# Fitting an antibody Fv to the sheet of a bacterial acylphosphatase

Let's begin with the surface that the binder covered. Our target was a bacterial acylphosphatase, and the site lay across its beta strands and neighboring loops, where a tryptophan and several aliphatic side chains sat among threonines and charged residues.

The target sequence: METRCYTVTGRVQGVGFRFTARQTARKLEIKGWVRNNPDGSVTVLAHAERHALDALESFLQRGPYGARVDGVDVEIVENTDVGEEFHVRH

The starting antibody Fv: VH: EVKLQESGPSLVKPSQTLSLTCSVTGDSITSGSWSWIRQFPGNRLEYMGFVNKNGKAIYNPSLKSRISITRDTSKNQYYLDLNSVTTEDTAVYYCANKSLGYWGQGTTVTVSS VL: DIELTQSPATLSVTPGNSVSISCRASQSVELAPDLIMLFWYQQKSHESPRLLIKYRNQLLSGIPSRFSGSGSGTDFTLSINSVETEDLAVYFCQQRLTVIGTFGGGTKLEIK

Predicted starting complex, target first:
Amino acid sequence: METRCYTVTGRVQGVGFRFTARQTARKLEIKGWVRNNPDGSVTVLAHAERHALDALESFLQRGPYGARVDGVDVEIVENTDVGEEFHVRH
Amino acid sequence: EVKLQESGPSLVKPSQTLSLTCSVTGDSITSGSWSWIRQFPGNRLEYMGFVNKNGKAIYNPSLKSRISITRDTSKNQYYLDLNSVTTEDTAVYYCANKSLGYWGQGTTVTVSS
Amino acid sequence: DIELTQSPATLSVTPGNSVSISCRASQSVELAPDLIMLFWYQQKSHESPRLLIKYRNQLLSGIPSRFSGSGSGTDFTLSINSVETEDLAVYFCQQRLTVIGTFGGGTKLEIK
């Protein structure tokens, strides 16, 4: 179990990214959240087993139809409250 | 241990392109993301942009029309090109990893006639 | 655009005394309730910046315990207890809530 903070860059807002990420994360039983950032990027905070996080990361690299993902950066974070479910955060 | 070293000209004339090289040792540049930061006279720091693991660059919007960051994985180097410079681009230029835990020593570039 | 305003611009201190350096953000830099995207750097003369503190209050390995970070909302503080002569430097805050992070204008610490 670990917590990853993903930063997704590109044309990734206004394309259903957050809702599709939530769908994917819930199917993988990942806890955390996704939010749009003021600079046009998307942040995904995710807590799960590594194999589930790797699967989520593959989705983030592709993005939903209509998105253009320029990059996915990851940081391992500690002491972060991820809650019990996966939510869209505003 | 990751080490970064800037190289390039110290004097550039206005309207020219400023070109700098960062040489990276102790890690492959394909395993991380790599940044350029500059520091103006008077200490102000500006994050210029970075090249990510996929070879894509993300730029400070204030520089987007003038800046290019590229890499050469065979030489383990990455580059800054800043077009159409003015005296306001006079600064110390640093390369650094994206986490900003490792920095080069910096190279001073003066833009002057 | 998230602007960071540091104060004071310069301060002087006698060794052994304590100081505080302020960094005020134009908006919140909180990514999550316990994950504050605010970072502190030390830059000594003729050197590159050195990362001191991550995520508001997490000291990097090798940084003396006399350094600490605190704050909430938009107001953050770097504190140095019992300042030493080696602490002569310029100190910067940085936010990383945006992909292209921004820096404060710096605070120069002078030692009397």
């Amino acid at each position: 179990m670990e917590t990853r903070c993903y930063t997704v860059t590109g044309r990734v807002q206004g394309v259903g990214f957050r809702f599709t990420a939530r769908q994917t994360a819930r199917k993988l039983e990942i806890k955390g959240w996704v939010r749009n950032n003021p600079d046009g990027s998307v942040t995904v905070l995710a807590h799960a087993e590594r194999h589930a996080l790797d699967a989520l990361e593959s989705f983030l690299q592709r993005g939903p139809y209509g998105a253009r993902v320029d990059g996915v950066d990851v940081e391992i974070v500690e002491n972060t409250d991820v809650g019990e479910e996966f939510h869209v955060r505003h | 241990e990751v080490k970064l070293q800037e190289s390039g000209p110290s004097l550039v004339k206005p309207s020219q392109t400023l070109s700098l090289t960062c040489s990276v040792t102790g890690d492959s540049i394909t395993s991380g993301s790599w940044s350029w930061i500059r520091q103006f006279p008077g200490n102000r720091l500006e994050y210029m942009g970075f090249v990510n693991k996929n070879g894509k660059a993300i730029y400070n919007p204030s520089l987007k029309s003038r800046i290019s960051i590229t890499r050469d994985t065979s030489k383990n180097q990455y580059y800054l090109d800043l077009n159409s410079v003015t005296t306001e681009d006079t600064a110390v230029y640093y390369c650094a990893n994206k986490s900003l835990g490792y920095w080069g020593q910096g190279t001073t570039v003066t833009v002057s006639s | 655009d998230i602007e960071l305003t540091q104060s004071p611009a310069t301060l002087s201190v006698t060794p052994g005394n304590s100081v505080s350096i302020s960094c005020r953000a134009s908006q919140s830099v909180e990514l999550a309730p316990d994950l504050i995207m605010l970072f502190w750097y030390q830059q000594k003369s003729h050197e590159s910046p050195r990362l001191l503190i991550k995520y508001r209050n997490q000291l990097l390995s090798g940084i003396p315990s006399r350094f600490s970070g605190s704050g909430s909302g938009t107001d953050f503080t770097l504190s140095i207890n019992s300042v030493e002569t080696e602490d002569l430097a310029v100190y910067f805050c940085q936010q990383r809530l945006t992909v292209i992070g921004t820096f404060g204008g710096g605070t120069k610490l002078e030692i009397k």

I'll number residues sequentially along each chain, and call the binder's residues heavy or light. Every structure and every change in binding here was computed, and none was measured.

At the start, light CDR1 lay against target W33, R35, T43, V77 and T80, and light CDR3 met target T9 and D39. The heavy loops reached target D70 and D73. Each trial made one or two replacements in the running best.

## Light A to S at position 32 and D to N at position 34

Light A32 rested on target W33, while light D34 touched target T80 and hydrogen-bonded to the backbone of target D81. With serine and asparagine in their places, the design scored below the start and was dropped. It had no reliable pose, and this trial alone could not separate the two replacements.

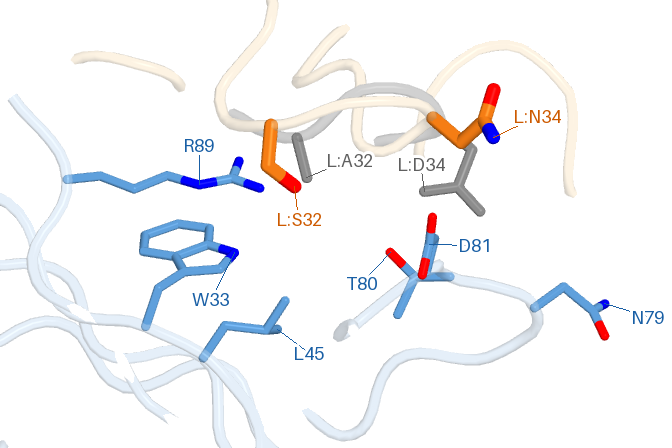
Light A to S at position 32 and D to N at position 34, with old side chains gray, new ones orange, and target residues including W33, T80 and D81 blue. Throughout, dashed lines are the polar contacts of just the one model drawn; a bond that most other predictions lack is treated as absent in the text.

## Light L to F at position 35

Next, phenylalanine replaced light L35, which touched target V77. Predicted binding stayed about level, so the start remained the running best. The ring reached target C5, W33, L45 and T80, and light A32 picked up target R89, but the broader contact brought no clear advantage here.

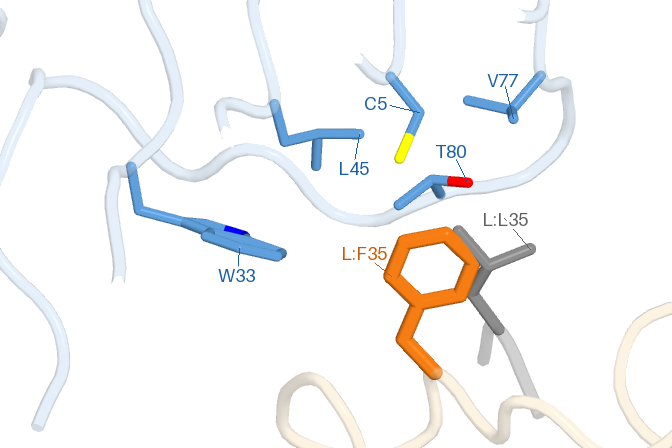
Light L to F at position 35, with target C5, W33, L45, V77 and T80.

## Light E to W at position 30

Light E30, which only grazed target R35, became tryptophan. The calculation had no real preference, and glutamate stayed. The new residue hydrogen-bonded to target R35 through its backbone, which requires no particular side chain. Elsewhere, heavy K56 gained a salt bridge to target D70, while light L35 lost target V77.

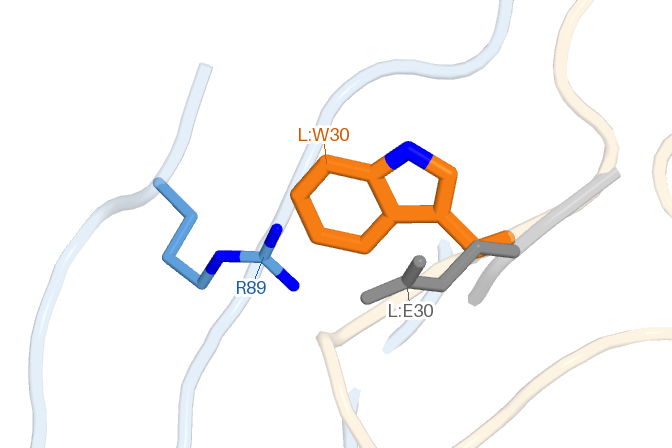
Light E to W at position 30, with target R89.

## Light A to S at position 32

Now serine alone replaced light A32, the residue against target W33. This scored above the start and became the running best.

The serine kept that contact, and the gains appeared elsewhere: heavy K56 formed a salt bridge with target D70, the light E30 backbone bonded to target R35, and light L97 met target P38. Perhaps the small polar side chain subtly changed how the Fv sat. The result also pointed to light N34 as the liability in the first trial.

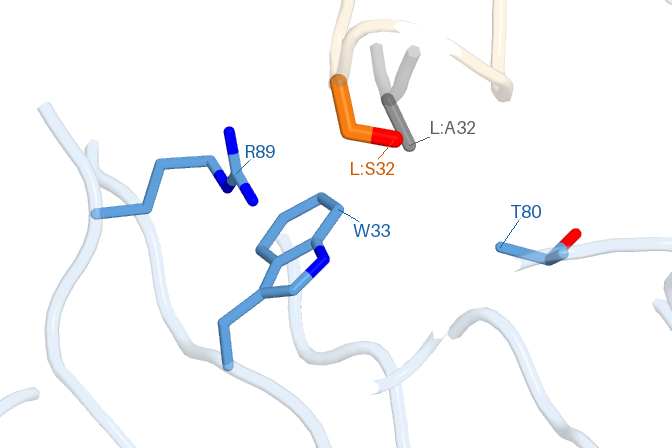
Light A to S at position 32, with target W33, T80 and R89.

## Heavy F to N at position 50 and light D to E at position 34

Heavy F50 brushed target D73, and light D34 lay against target T80 and D81, bonding to the latter's backbone. Changing them to asparagine and glutamate, respectively, was strongly disfavored by the calculation. No dependable pose emerged, so either the lost ring or the longer acid could have been responsible.

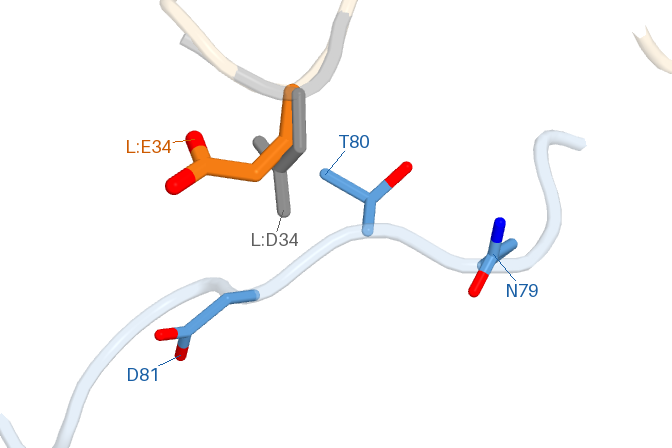
Light D to E at position 34, with target N79, T80 and D81.

## Light D to S at position 34 and L to D at position 35

Serine replaced light D34, beside target T80 and D81, and aspartate replaced light L35, which skimmed target C5, W33, L45 and T80. The pair was predicted to bind far worse and could not be placed with confidence. A charge facing that largely nonpolar patch would plausibly be costly, although it was not tested alone.

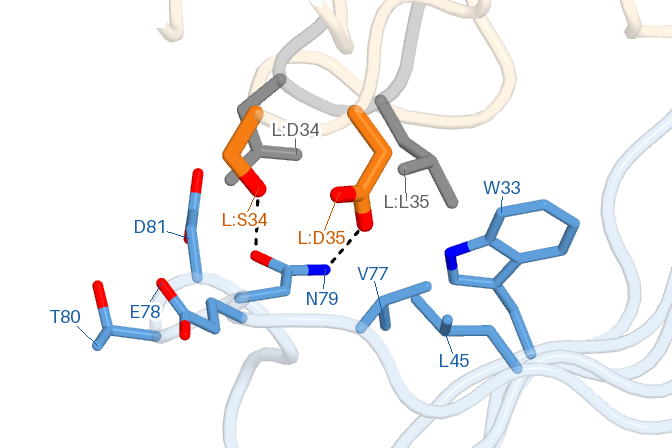
Light D to S at position 34 and L to D at position 35, with target residues including W33, L45, T80 and D81.

## Heavy I to T at position 58

Heavy I58, in glancing contact with target T9, became threonine. The variant scored below the running best. Threonine made the same faint contact, so the interface offered no explanation.

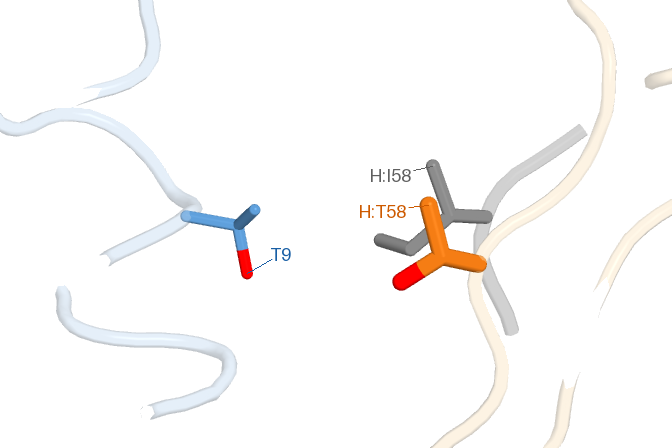
Heavy I to T at position 58, with target T9.

## Heavy N to K at position 52 and light Q to K at position 58

Lysines replaced two amides that hydrogen-bonded to the target's backbone, heavy N52 at target D70 and light Q58 at target E78. This design fell far below the running best, with no trustworthy pose. Long, charged side chains may have been unable to reproduce those bonds, but I can't divide the blame between them.

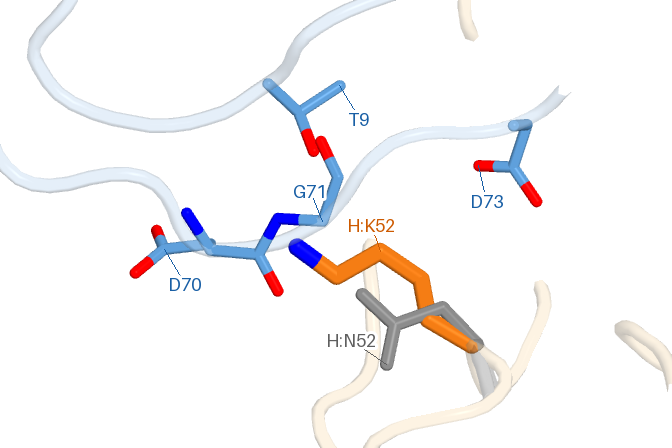
Heavy N to K at position 52, laid onto the earlier design's pose, with target T9, D70, G71 and D73.

## Heavy K to G at position 98

In heavy CDR3, K98 lay against target D73, and glycine removed its side chain entirely. Predicted binding was far worse, and the pose became uncertain. Losing a positive charge beside an acid probably hurt, and glycine may also have loosened the loop.

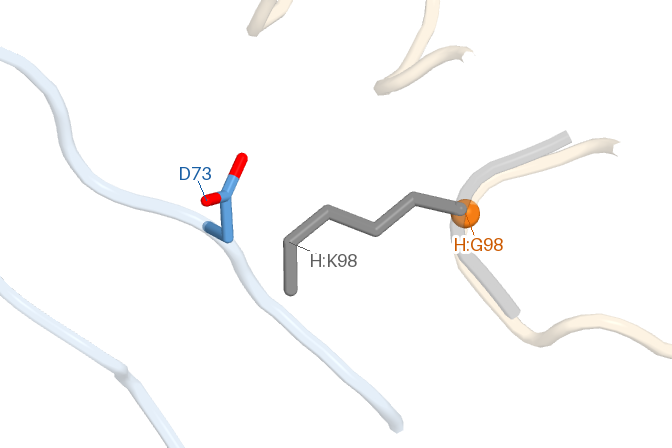
Heavy K to G at position 98, with target D73.

## Heavy I to V at position 58 and light Y to L at position 55

Valine replaced heavy I58, at the edge of target T9, and leucine replaced light Y55, which leaned on target V77. The calculation strongly disfavored the pair and gave no convincing pose. Both side chains had shrunk, and which loss mattered remained unresolved.

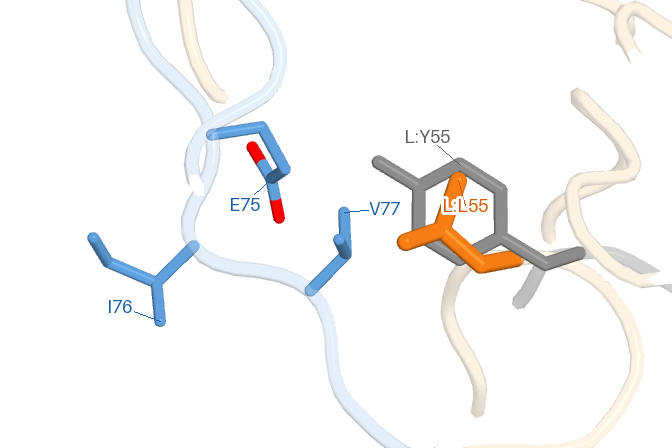
Light Y to L at position 55, with target E75, I76 and V77.

## Heavy K to Q at position 98

Here heavy K98, the neighbor of target D73, became glutamine, which is fairly long but uncharged. It scored below the running best.

Glutamine held no steady contact. Light Y55 gained a hydrogen bond to target E75, but light D34 lost its packing against target D81, and light Q58 its bond to target E78. Taken with the glycine result, this suggested that target D73 was best served by a positive partner.

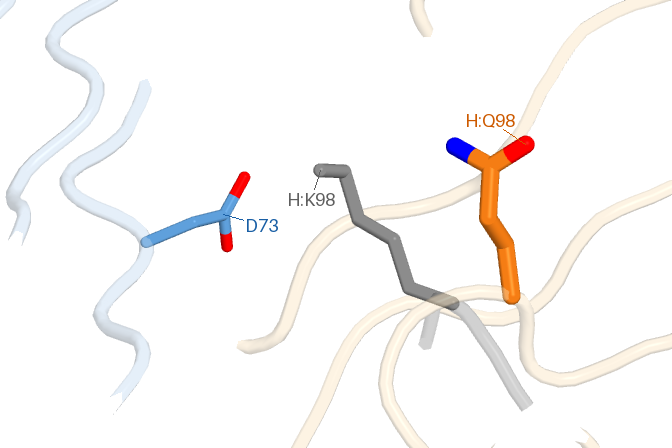
Heavy K to Q at position 98, with target D73.

## Light M to K at position 37

Light M37 had no lasting contact with the target, and lysine took its place. The design was predicted to bind better, so light K37 joined light S32 in the running best.

The lysine itself only brushed target C5 and T7. Around it, though, heavy K98 formed a salt bridge with target D73, light L35 settled against target W33, and light Y55 bonded to target E75, while light Q58 lost its bond to target E78. Extra positive charge may have suited this acidic stretch of the target, even without a salt bridge of its own.

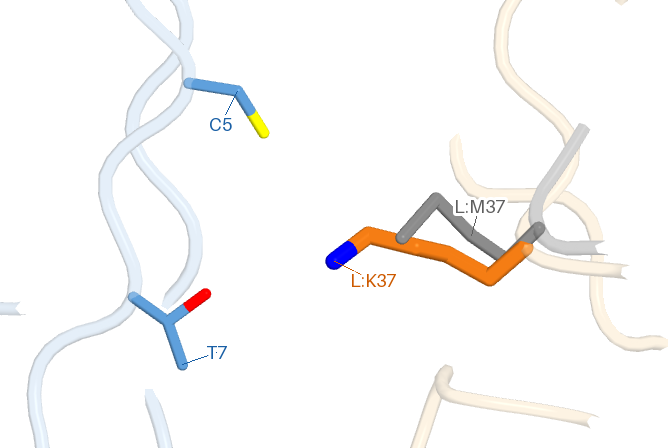
Light M to K at position 37, with target C5 and T7.

## Heavy F to I at position 50 and K to S at position 56

Isoleucine replaced heavy F50, which grazed target D73, and serine replaced heavy K56, which lay along target D70 in a salt bridge. Together they scored far below the running best.

The isoleucine made no steady contact, the serine scarcely reached target D70, and heavy N52 lost its bond to that residue's backbone. A weakened hold on target D70 was a likely cause, though the missing ring may have contributed.

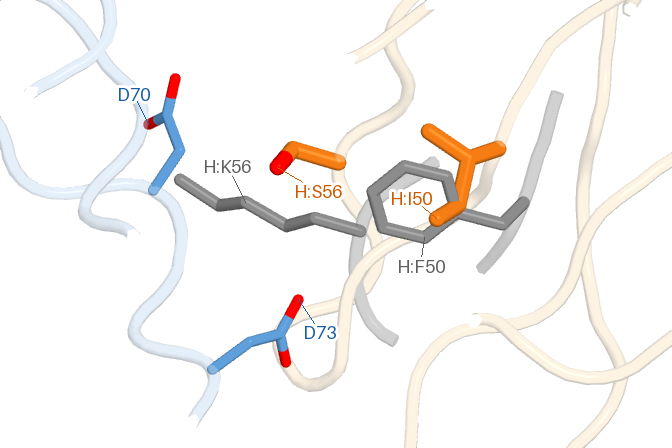
Heavy F to I at position 50 and K to S at position 56, with target D70 and D73.

## Light S to A at position 32

Light S32, by now only lightly touching target W33 and R89, went back to alanine. The reversal was disfavored by the calculation, and serine stayed. Alanine made the same faint contacts, leaving the cause unclear, but the preference for serine had now held in both directions.

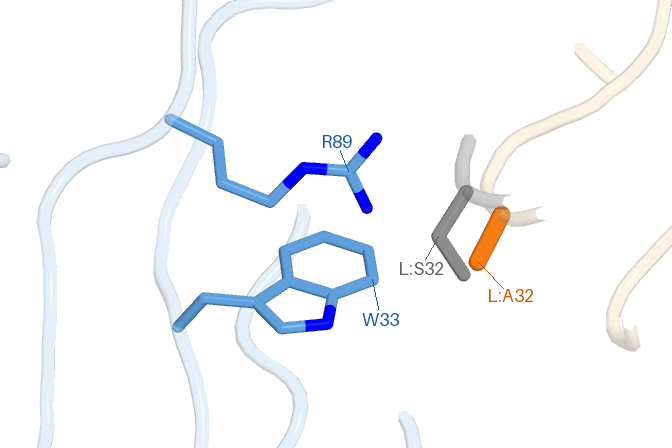
Light S to A at position 32, with target W33 and R89.

## Light L to M at position 97

Light L97 sat against target P38 and was exchanged for methionine. The variant was predicted to bind worse. Methionine merely skimmed target R35 and N37, while light L31 lost target T43 and light L35 lost target W33. Branched leucine may have braced the neighboring loop better than a flexible chain could.

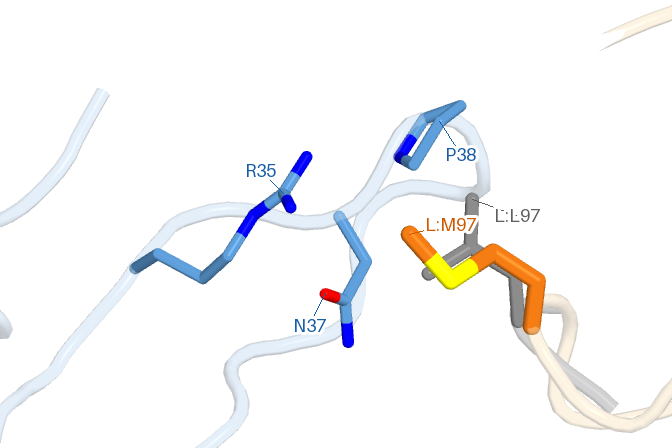
Light L to M at position 97, with target R35, N37 and P38.

## Light V to F at position 99

Light V99 touched target T9 and bonded through its backbone to target D39. Phenylalanine there scored far below the running best. Yet it kept both interactions and added packing against target D39 and S41. The contacts did not explain the drop, though a bulky ring may have crowded this polar corner.

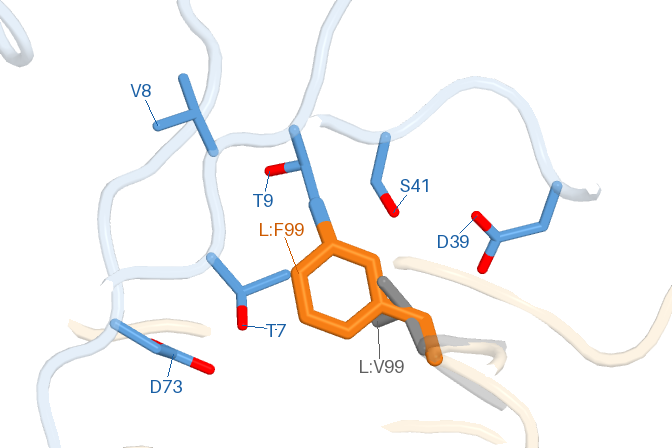
Light V to F at position 99, with target residues including T9, D39 and S41.

## Light D to N at position 34 and L to F at position 35

Asparagine replaced light D34, which touched target T80 and D81 and bonded to the latter's backbone. Phenylalanine replaced light L35, then against target W33 and L45. The calculation favored this pair, and it became the running best.

The asparagine had no steady contact, but the ring spanned target C5, W33, L45, V77 and T80, and light S32 packed against target R89. Recall that phenylalanine alone had been neutral, and asparagine had belonged to a losing pair. Releasing the bond to target D81 may have let the ring settle, but the background had changed too, so neither replacement could take sole credit.

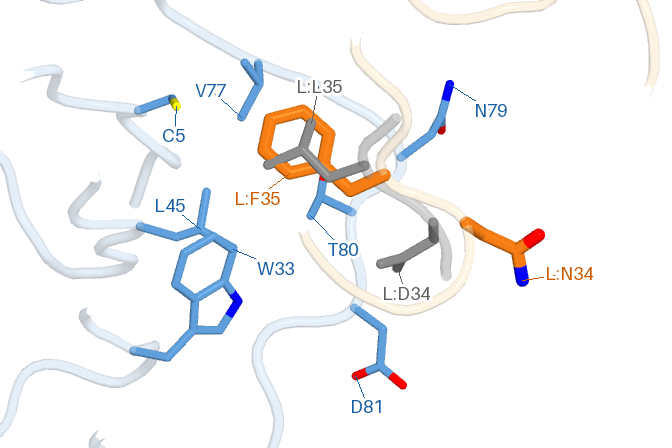
Light D to N at position 34 and L to F at position 35, with target residues including C5, W33, L45, V77 and T80.

## Heavy K to E at position 56

Glutamate reversed the charge of heavy K56, the salt-bridge partner of target D70. The design was predicted to bind far worse. The new acid made only marginal contacts with target Q61, D70, G71 and V72, and heavy N52 again lost its bond to the target backbone. Repulsion between the two acids was the likely reason.

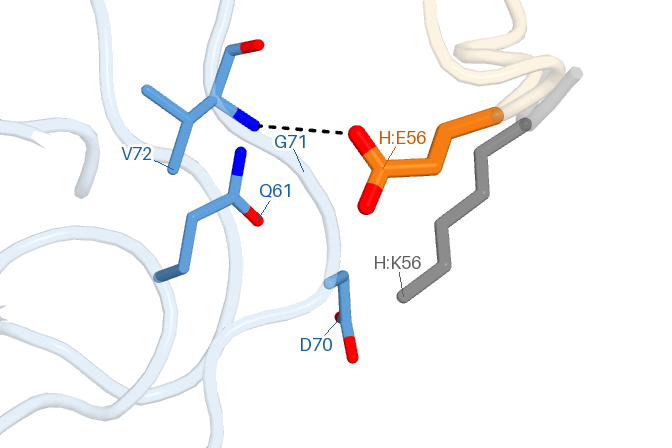
Heavy K to E at position 56, the old binder laid onto the new pose, with target Q61, D70, G71 and V72.

## The replacements carried forward

The overall best scored far above the start and had a confidently predicted interface. All its replacements lay in light CDR1: A to S at position 32, D to N at position 34, L to F at position 35, and M to K at position 37.

Its sequence: VH: EVKLQESGPSLVKPSQTLSLTCSVTGDSITSGSWSWIRQFPGNRLEYMGFVNKNGKAIYNPSLKSRISITRDTSKNQYYLDLNSVTTEDTAVYYCANKSLGYWGQGTTVTVSS VL: DIELTQSPATLSVTPGNSVSISCRASQSVELSPNFIKLFWYQQKSHESPRLLIKYRNQLLSGIPSRFSGSGSGTDFTLSINSVETEDLAVYFCQQRLTVIGTFGGGTKLEIK

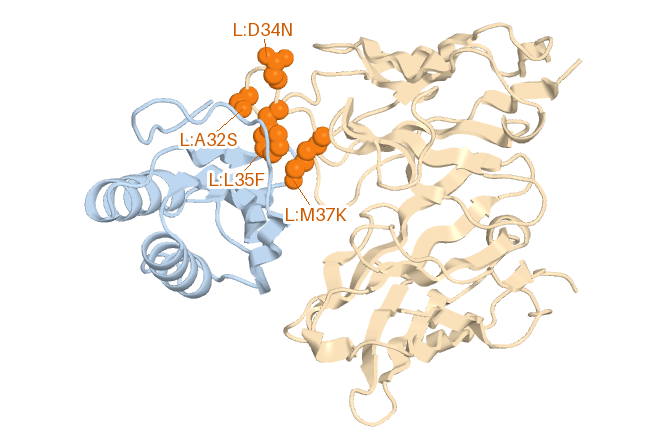
The whole final complex, with the target pale blue, the binder pale orange, and side chains that differ from the start as orange spheres.

So what did this target want? Around target W33, the predictions favored a design with nonpolar cover from light L31 and F35, and a small serine at light 32. The ring at light 35 paid off only alongside light N34, with light S32 and K37 already present. Toward the acidic side, they favored positive charge: heavy K56 for target D70, heavy K98 for target D73, and lysine at light 37. Hydrogen bonds completed that side, from heavy N52 and N54 to the backbone of target D70, and from light Y55 to target E75. Near target P38 and T9, branched aliphatic residues were preferred at light 97, light 99 and heavy 58.

The predictions argued against removing or reversing those heavy-chain charges, putting a bulky ring at light 99, or using methionine at light 97. Less certainly, since these came in pairs, they argued against an acid at light 35 and against replacing heavy F50, heavy N52 or light Y55. Extra contact alone was no guarantee of better predicted binding.